Interviewer: Which surface of the bacterial Immunity protein 22 does this 91-residue minibinder cover?

Target: MDITPPAPNRKIHVWIGTSEQRDDDAWHSYFDLEGRGCACGFCRDTGVEWFDFDFFSSHYAGDIVDVQQVIGVVPYSDQFDVEINAACEAHGIAQANACFTMVDFDGTTRVGQRYNDLVLVGVFGFAA

Starting binder: RVTPYYTRYGRRRYETIREDNVLVLYSNSDYYPDYDRVIVYYDDDDNVIDVEYDDAFVDDVEIENGIAYIETEKGVFVIRGDRLKFYPYLN

Designer: It covers an exposed strand and the neighboring loops and helices. The binder's first strand pairs with that target strand, while its last strand and tail lie across a largely hydrophobic patch. Every structure and outcome here is a computed prediction, with nothing measured.

Interviewer: In the binder's last strand, Y87 contacts target Y76 and hydrogen-bonds to D78, while P88 rests on target P75 and Y76. Is Y87M/P88F an upgrade?

Designer: No, it's a predicted downgrade, with no reliable bound arrangement. Losing either the tyrosine hydroxyl or proline's rigidity could be responsible.

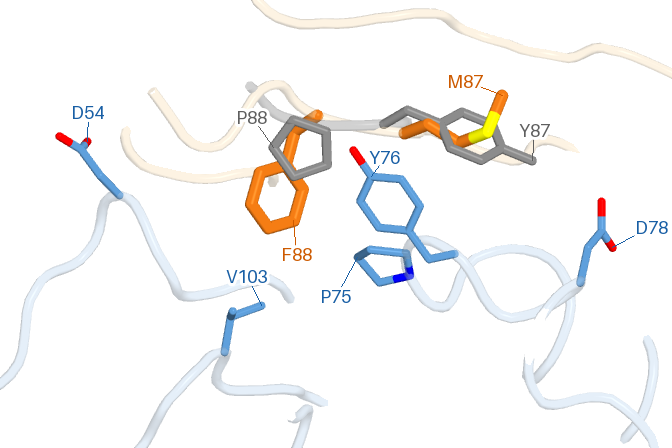
Y87M/P88F is shown near target P75, Y76 and D78, with old side chains gray, new ones orange and target residues blue. The close-ups each come from a single predicted structure, whose polar contacts are dashed; some don't hold up in repeat predictions, and the text doesn't count them.

Interviewer: Binder G10, in a loop, hydrogen-bonds to target F56's backbone, and R13 forms salt bridges with target D24 and D25. What happens with G10D/R13E?

Designer: Predicted binding decreases sharply, and the binder's placement is uncertain. Glutamate facing two aspartates suggests repulsion, though losing the flexible glycine may also hurt.

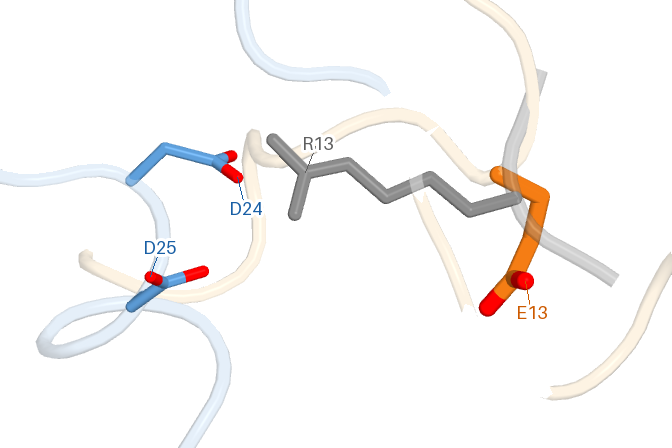
R13E is overlaid on the earlier pose beside target D24 and D25.

Interviewer: Binder Y5 touches target H59 and A61, and the tail's L90 sits in a pocket of target R10, F55, V103 and F126. What's the verdict on Y5F/R13N/L90M?

Designer: Unfavorable: much weaker predicted binding, with no dependable pose. Asparagine cannot keep R13's salt bridges, but its effect isn't isolated.

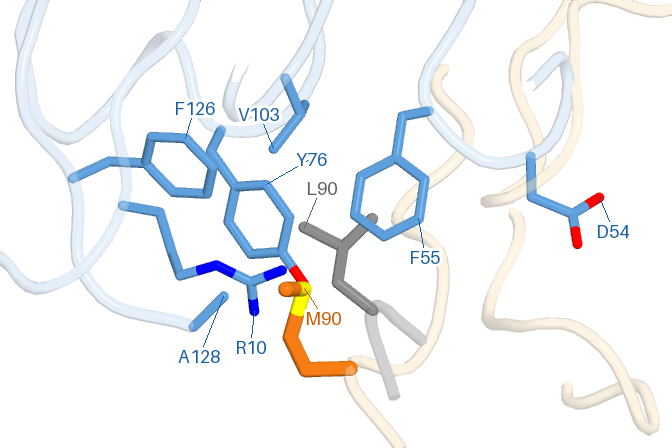
L90M is overlaid on the earlier pose among target F55, V103 and F126.

Interviewer: Binder T3 only grazes target D63, whereas L90 occupies that pocket. Judge T3Q/L90D: does binding drop?

Designer: Yes, it drops steeply in the prediction. No clear pose emerges, but burying a charge among hydrophobic side chains is probably costly.

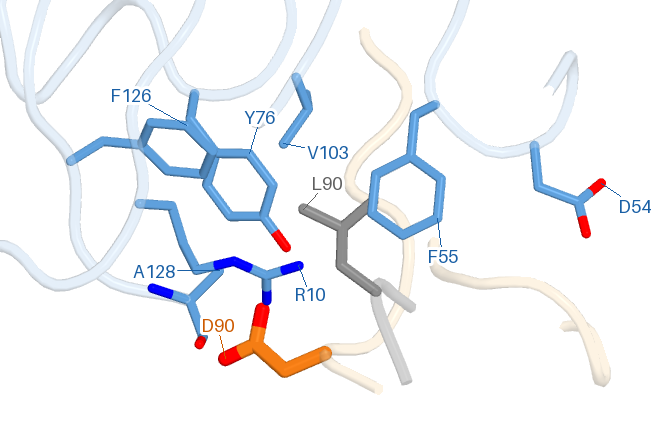
L90D is overlaid on the earlier pose among target R10, F55 and F126.

Interviewer: Binder Y6 leans on target D24 and pairs with Y60's backbone, and Y87 bonds to target D78. Does Y6H/Y87F improve binding, or is it a liability?

Designer: It's a predicted liability. H6 keeps the backbone pairing but leaves D24, and F87, lacking the hydroxyl, retains only target Y76. Binder K85 also loses its salt bridge to D78, so several losses may add up.

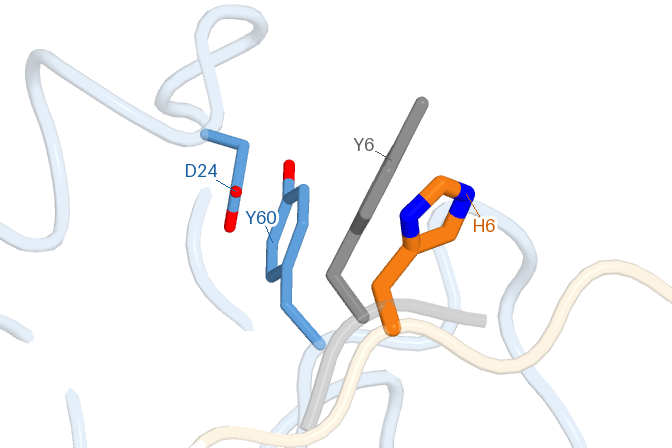
Y6H is shown beside target D24 and Y60.

Interviewer: Binder R8 touches target H28 and pairs with S58, L84 brushes target V73, and P88 meets target P75 and Y76. Would R8H/L84W/P88Y hold on more firmly?

Designer: No, it is expected to hold far less firmly. Bulky rings might crowd the last strand, but there are no trustworthy contacts to confirm that.

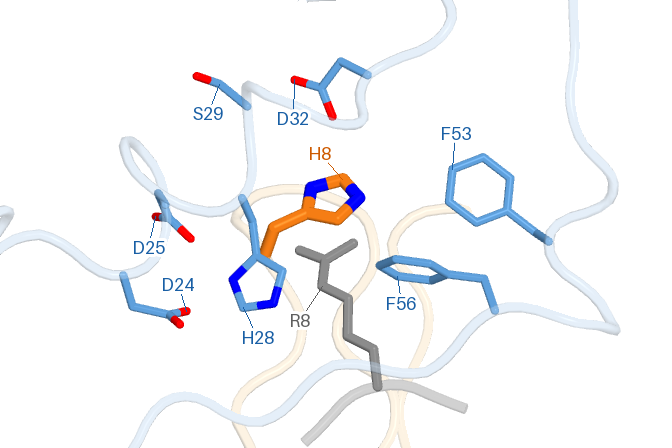
R8H is overlaid on the earlier pose near target H28 and F56.

Interviewer: Next to Y6 and its contact with target D24, binder T7 hydrogen-bonds to target H59. Is Y6M/T7H an upgrade?

Designer: No, it's a computed downgrade. H7 still bonds to H59, but M6 loses D24, and binder Y9 loses its bond to target V73's backbone. Both replacements of Y6 give up D24, suggesting that tyrosine fits there.

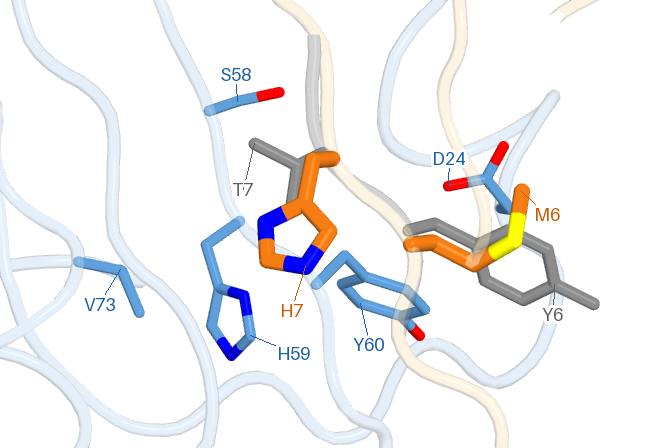
Y6M/T7H is shown near target D24, H59 and Y60.

Interviewer: Binder K85 bonds to target G72, S77 and D78, G10 pairs with target F56, and L90 sits in the pocket. What happens with G10E/K85H/L90A?

Designer: Modelled binding decreases greatly, leaving the pose unresolved. Alanine probably underfills the pocket, though the other replacements may contribute.

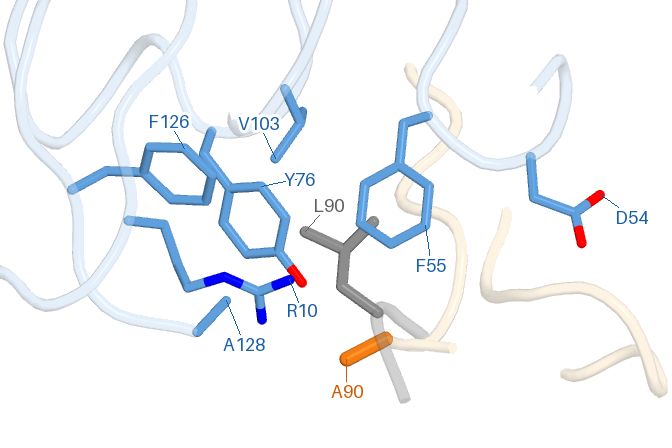
L90A is overlaid on the earlier pose among target F55, V103 and F126.

Interviewer: What's the verdict on G10Y/Y87F, which changes the binder residues bonded to target F56 and D78?

Designer: Unfavorable: far weaker predicted binding, without a settled pose. The earlier trial containing Y87F suffers less, which hints that this loop needs glycine's small size or backbone freedom.

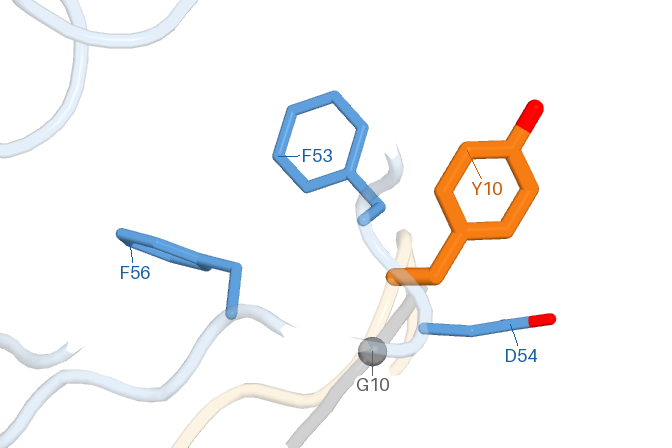
G10Y is overlaid on the earlier pose near target F53, D54 and F56.

Interviewer: Binder R8 rests on target H28, and K85 pairs its charge with target D78. Judge R8T/K85H: does binding drop?

Designer: No, predicted binding holds about steady, and the starting design remains the incumbent. T8 hydrogen-bonds to target H28 and S58 and touches F56. H85 bonds to the backbones of target G72, V74 and Y76. These contacts plausibly offset the lost salt bridge.

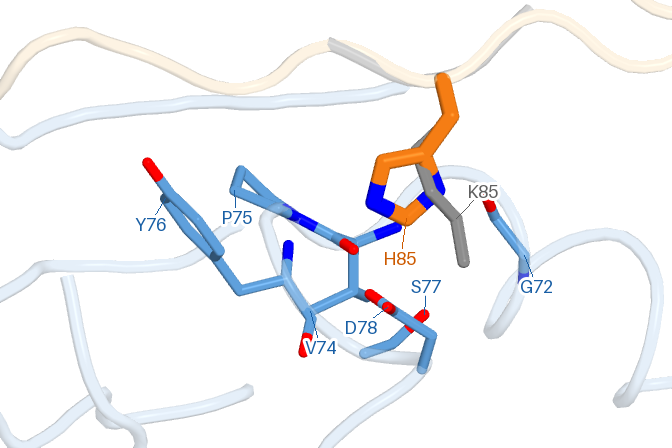
K85H is shown near target G72, V74, Y76 and D78.

Interviewer: Binder T7 bonds to target H59, and L90 lies against target F55, V103 and F126. Is T7Q/L90F an improvement or a liability?

Designer: It improves predicted binding and becomes the incumbent. F90 keeps leucine's contacts and adds target Y76 and A128, so the ring probably fills the pocket better. Q7 trades the H59 bond for contact with target V73, and may share the credit.

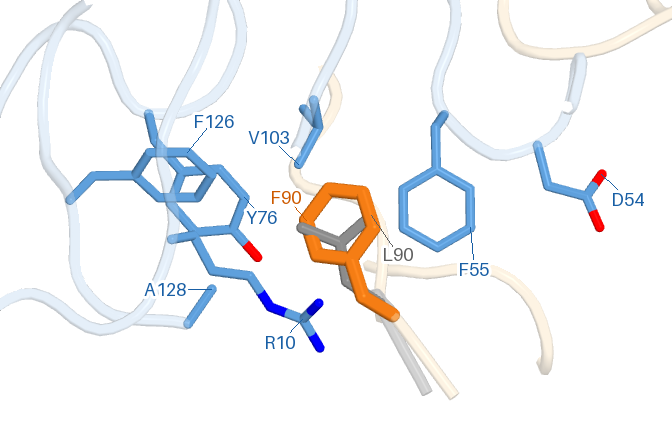
L90F is shown among target F55, Y76, F126 and A128.

Interviewer: With Q7 now on target V73 and F90 in the pocket, would Q7A/F90L hold on more firmly?

Designer: No, less firmly, by the prediction. A7 only skims target S58 and H59, L90 gives up target Y76 and A128, and binder R8 loses a hydrogen bond to target H28. The smaller side chains seem to lack reach.

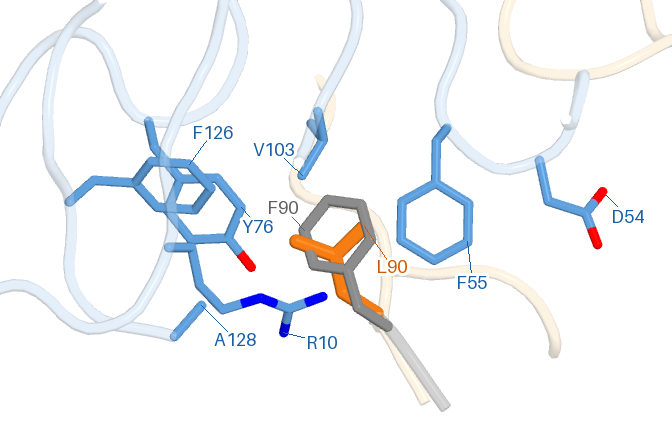
F90L is shown among target F55, Y76, F126 and A128.

Interviewer: Binder P4 and D30 make no consistent target contact, and L84 just brushes target V73. Is P4K/D30E/L84I an upgrade over the incumbent?

Designer: Yes, it's a predicted upgrade, and all three carry forward. K4 grazes target A61 and G62, while E30 and I84 add no contacts. Elsewhere, binder Q7 and R8 gain bonds to target H59 and S58 respectively, and K85 gains contact with target V73 but loses its G72 bond. Removing proline might regularize the first strand, though that isn't tested alone.

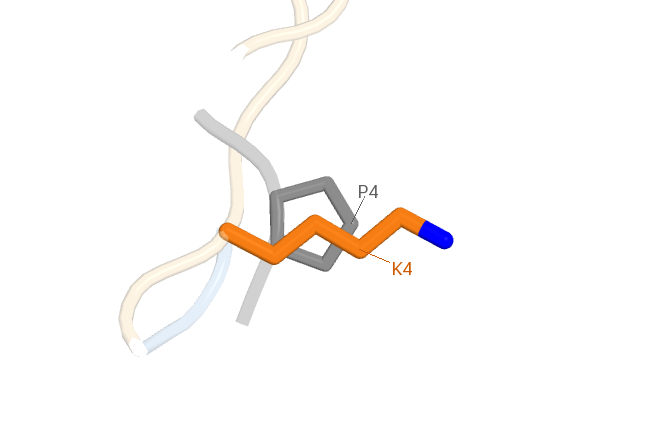
P4K is shown with the old binder overlaid on the new pose and no target residue close enough to draw.

Interviewer: Binder Y5 touches target H59 and A61, Y9 touches target S57, and F90 fills the pocket. What happens with Y5T/Y9H/F90S?

Designer: Computed binding decreases sharply. T5 keeps only H59, H9 hydrogen-bonds to S57, and S90 scarcely reaches target A128. Binder Y87 and P88 lose some packing too. The vacated pocket is a likely cause, though the two replaced tyrosines may matter.

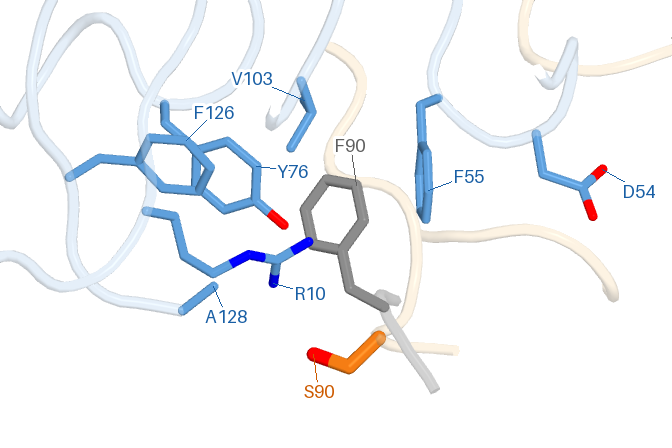
F90S is shown among target F55, V103, F126 and A128.

Interviewer: Binder R1 grazes target D63, while K85 bonds to target S77 and D78. What's the verdict on R1Y/K85E?

Designer: Unfavorable: much weaker predicted binding, with no credible placement. Histidine appears tolerable at 85 alongside R8T, so repulsion from D78 is a likelier explanation than simply losing lysine.

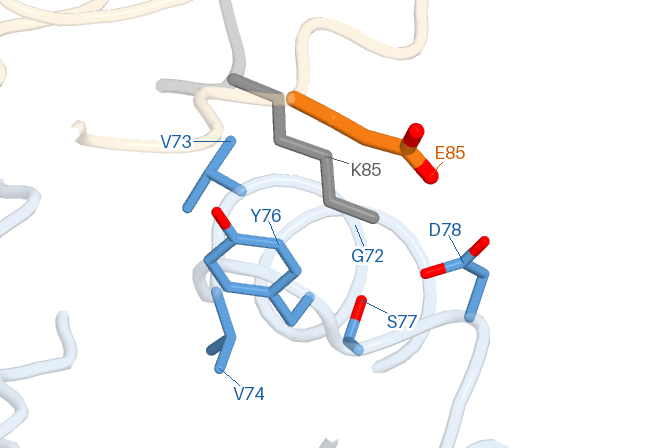
K85E is shown near target G72, S77 and D78.

Interviewer: Binder K4 skims target A61 and G62, and D55, in a binder loop, has no lasting target contact. Judge K4R/D55P: does binding drop?

Designer: No, predicted binding climbs, and both replacements stay. R4 skims the same residues and P55 gains no partner, so the contacts don't explain the improvement.

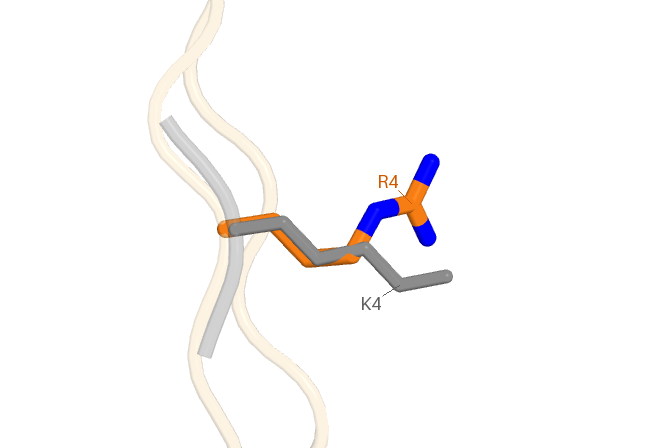
K4R is shown with no target residue close enough to draw.

Interviewer: Which design is best overall?

Designer: The one carrying P4R/T7Q/D30E/D55P/L84I/L90F. It is predicted to bind far better than the start, with a confidently modelled interface.

Final binder: RVTRYYQRYGRRRYETIREDNVLVLYSNSEYYPDYDRVIVYYDDDDNVIDVEYDPAFVDDVEIENGIAYIETEKGVFVIRGDRIKFYPYFN

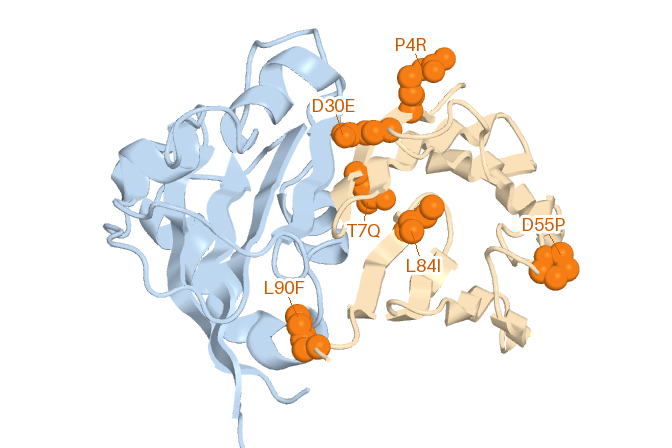
The whole complex shows the target in pale blue and the binder in pale orange, with side chains changed from the start as orange spheres.

Interviewer: What does this target want from a binder?

Designer: The predictions favor a large hydrophobic side chain at binder position 90, with phenylalanine against target F55, Y76, V103, F126 and A128. They favor a first strand paired with target S58 and Y60, carrying tyrosine at 6 and glutamine at 7, and followed by glycine at 10. Binder R13 and K85 complement target D25 and D78 respectively, while Y87 offers D78 a hydroxyl and P88 fits against target P75 and Y76.

They disfavor acids at binder positions 13 and 85, small or polar residues at 90, larger residues at 10, aromatics at 88 and perhaps proline at 4. Every trial combines replacements, so each single-position preference remains an inference.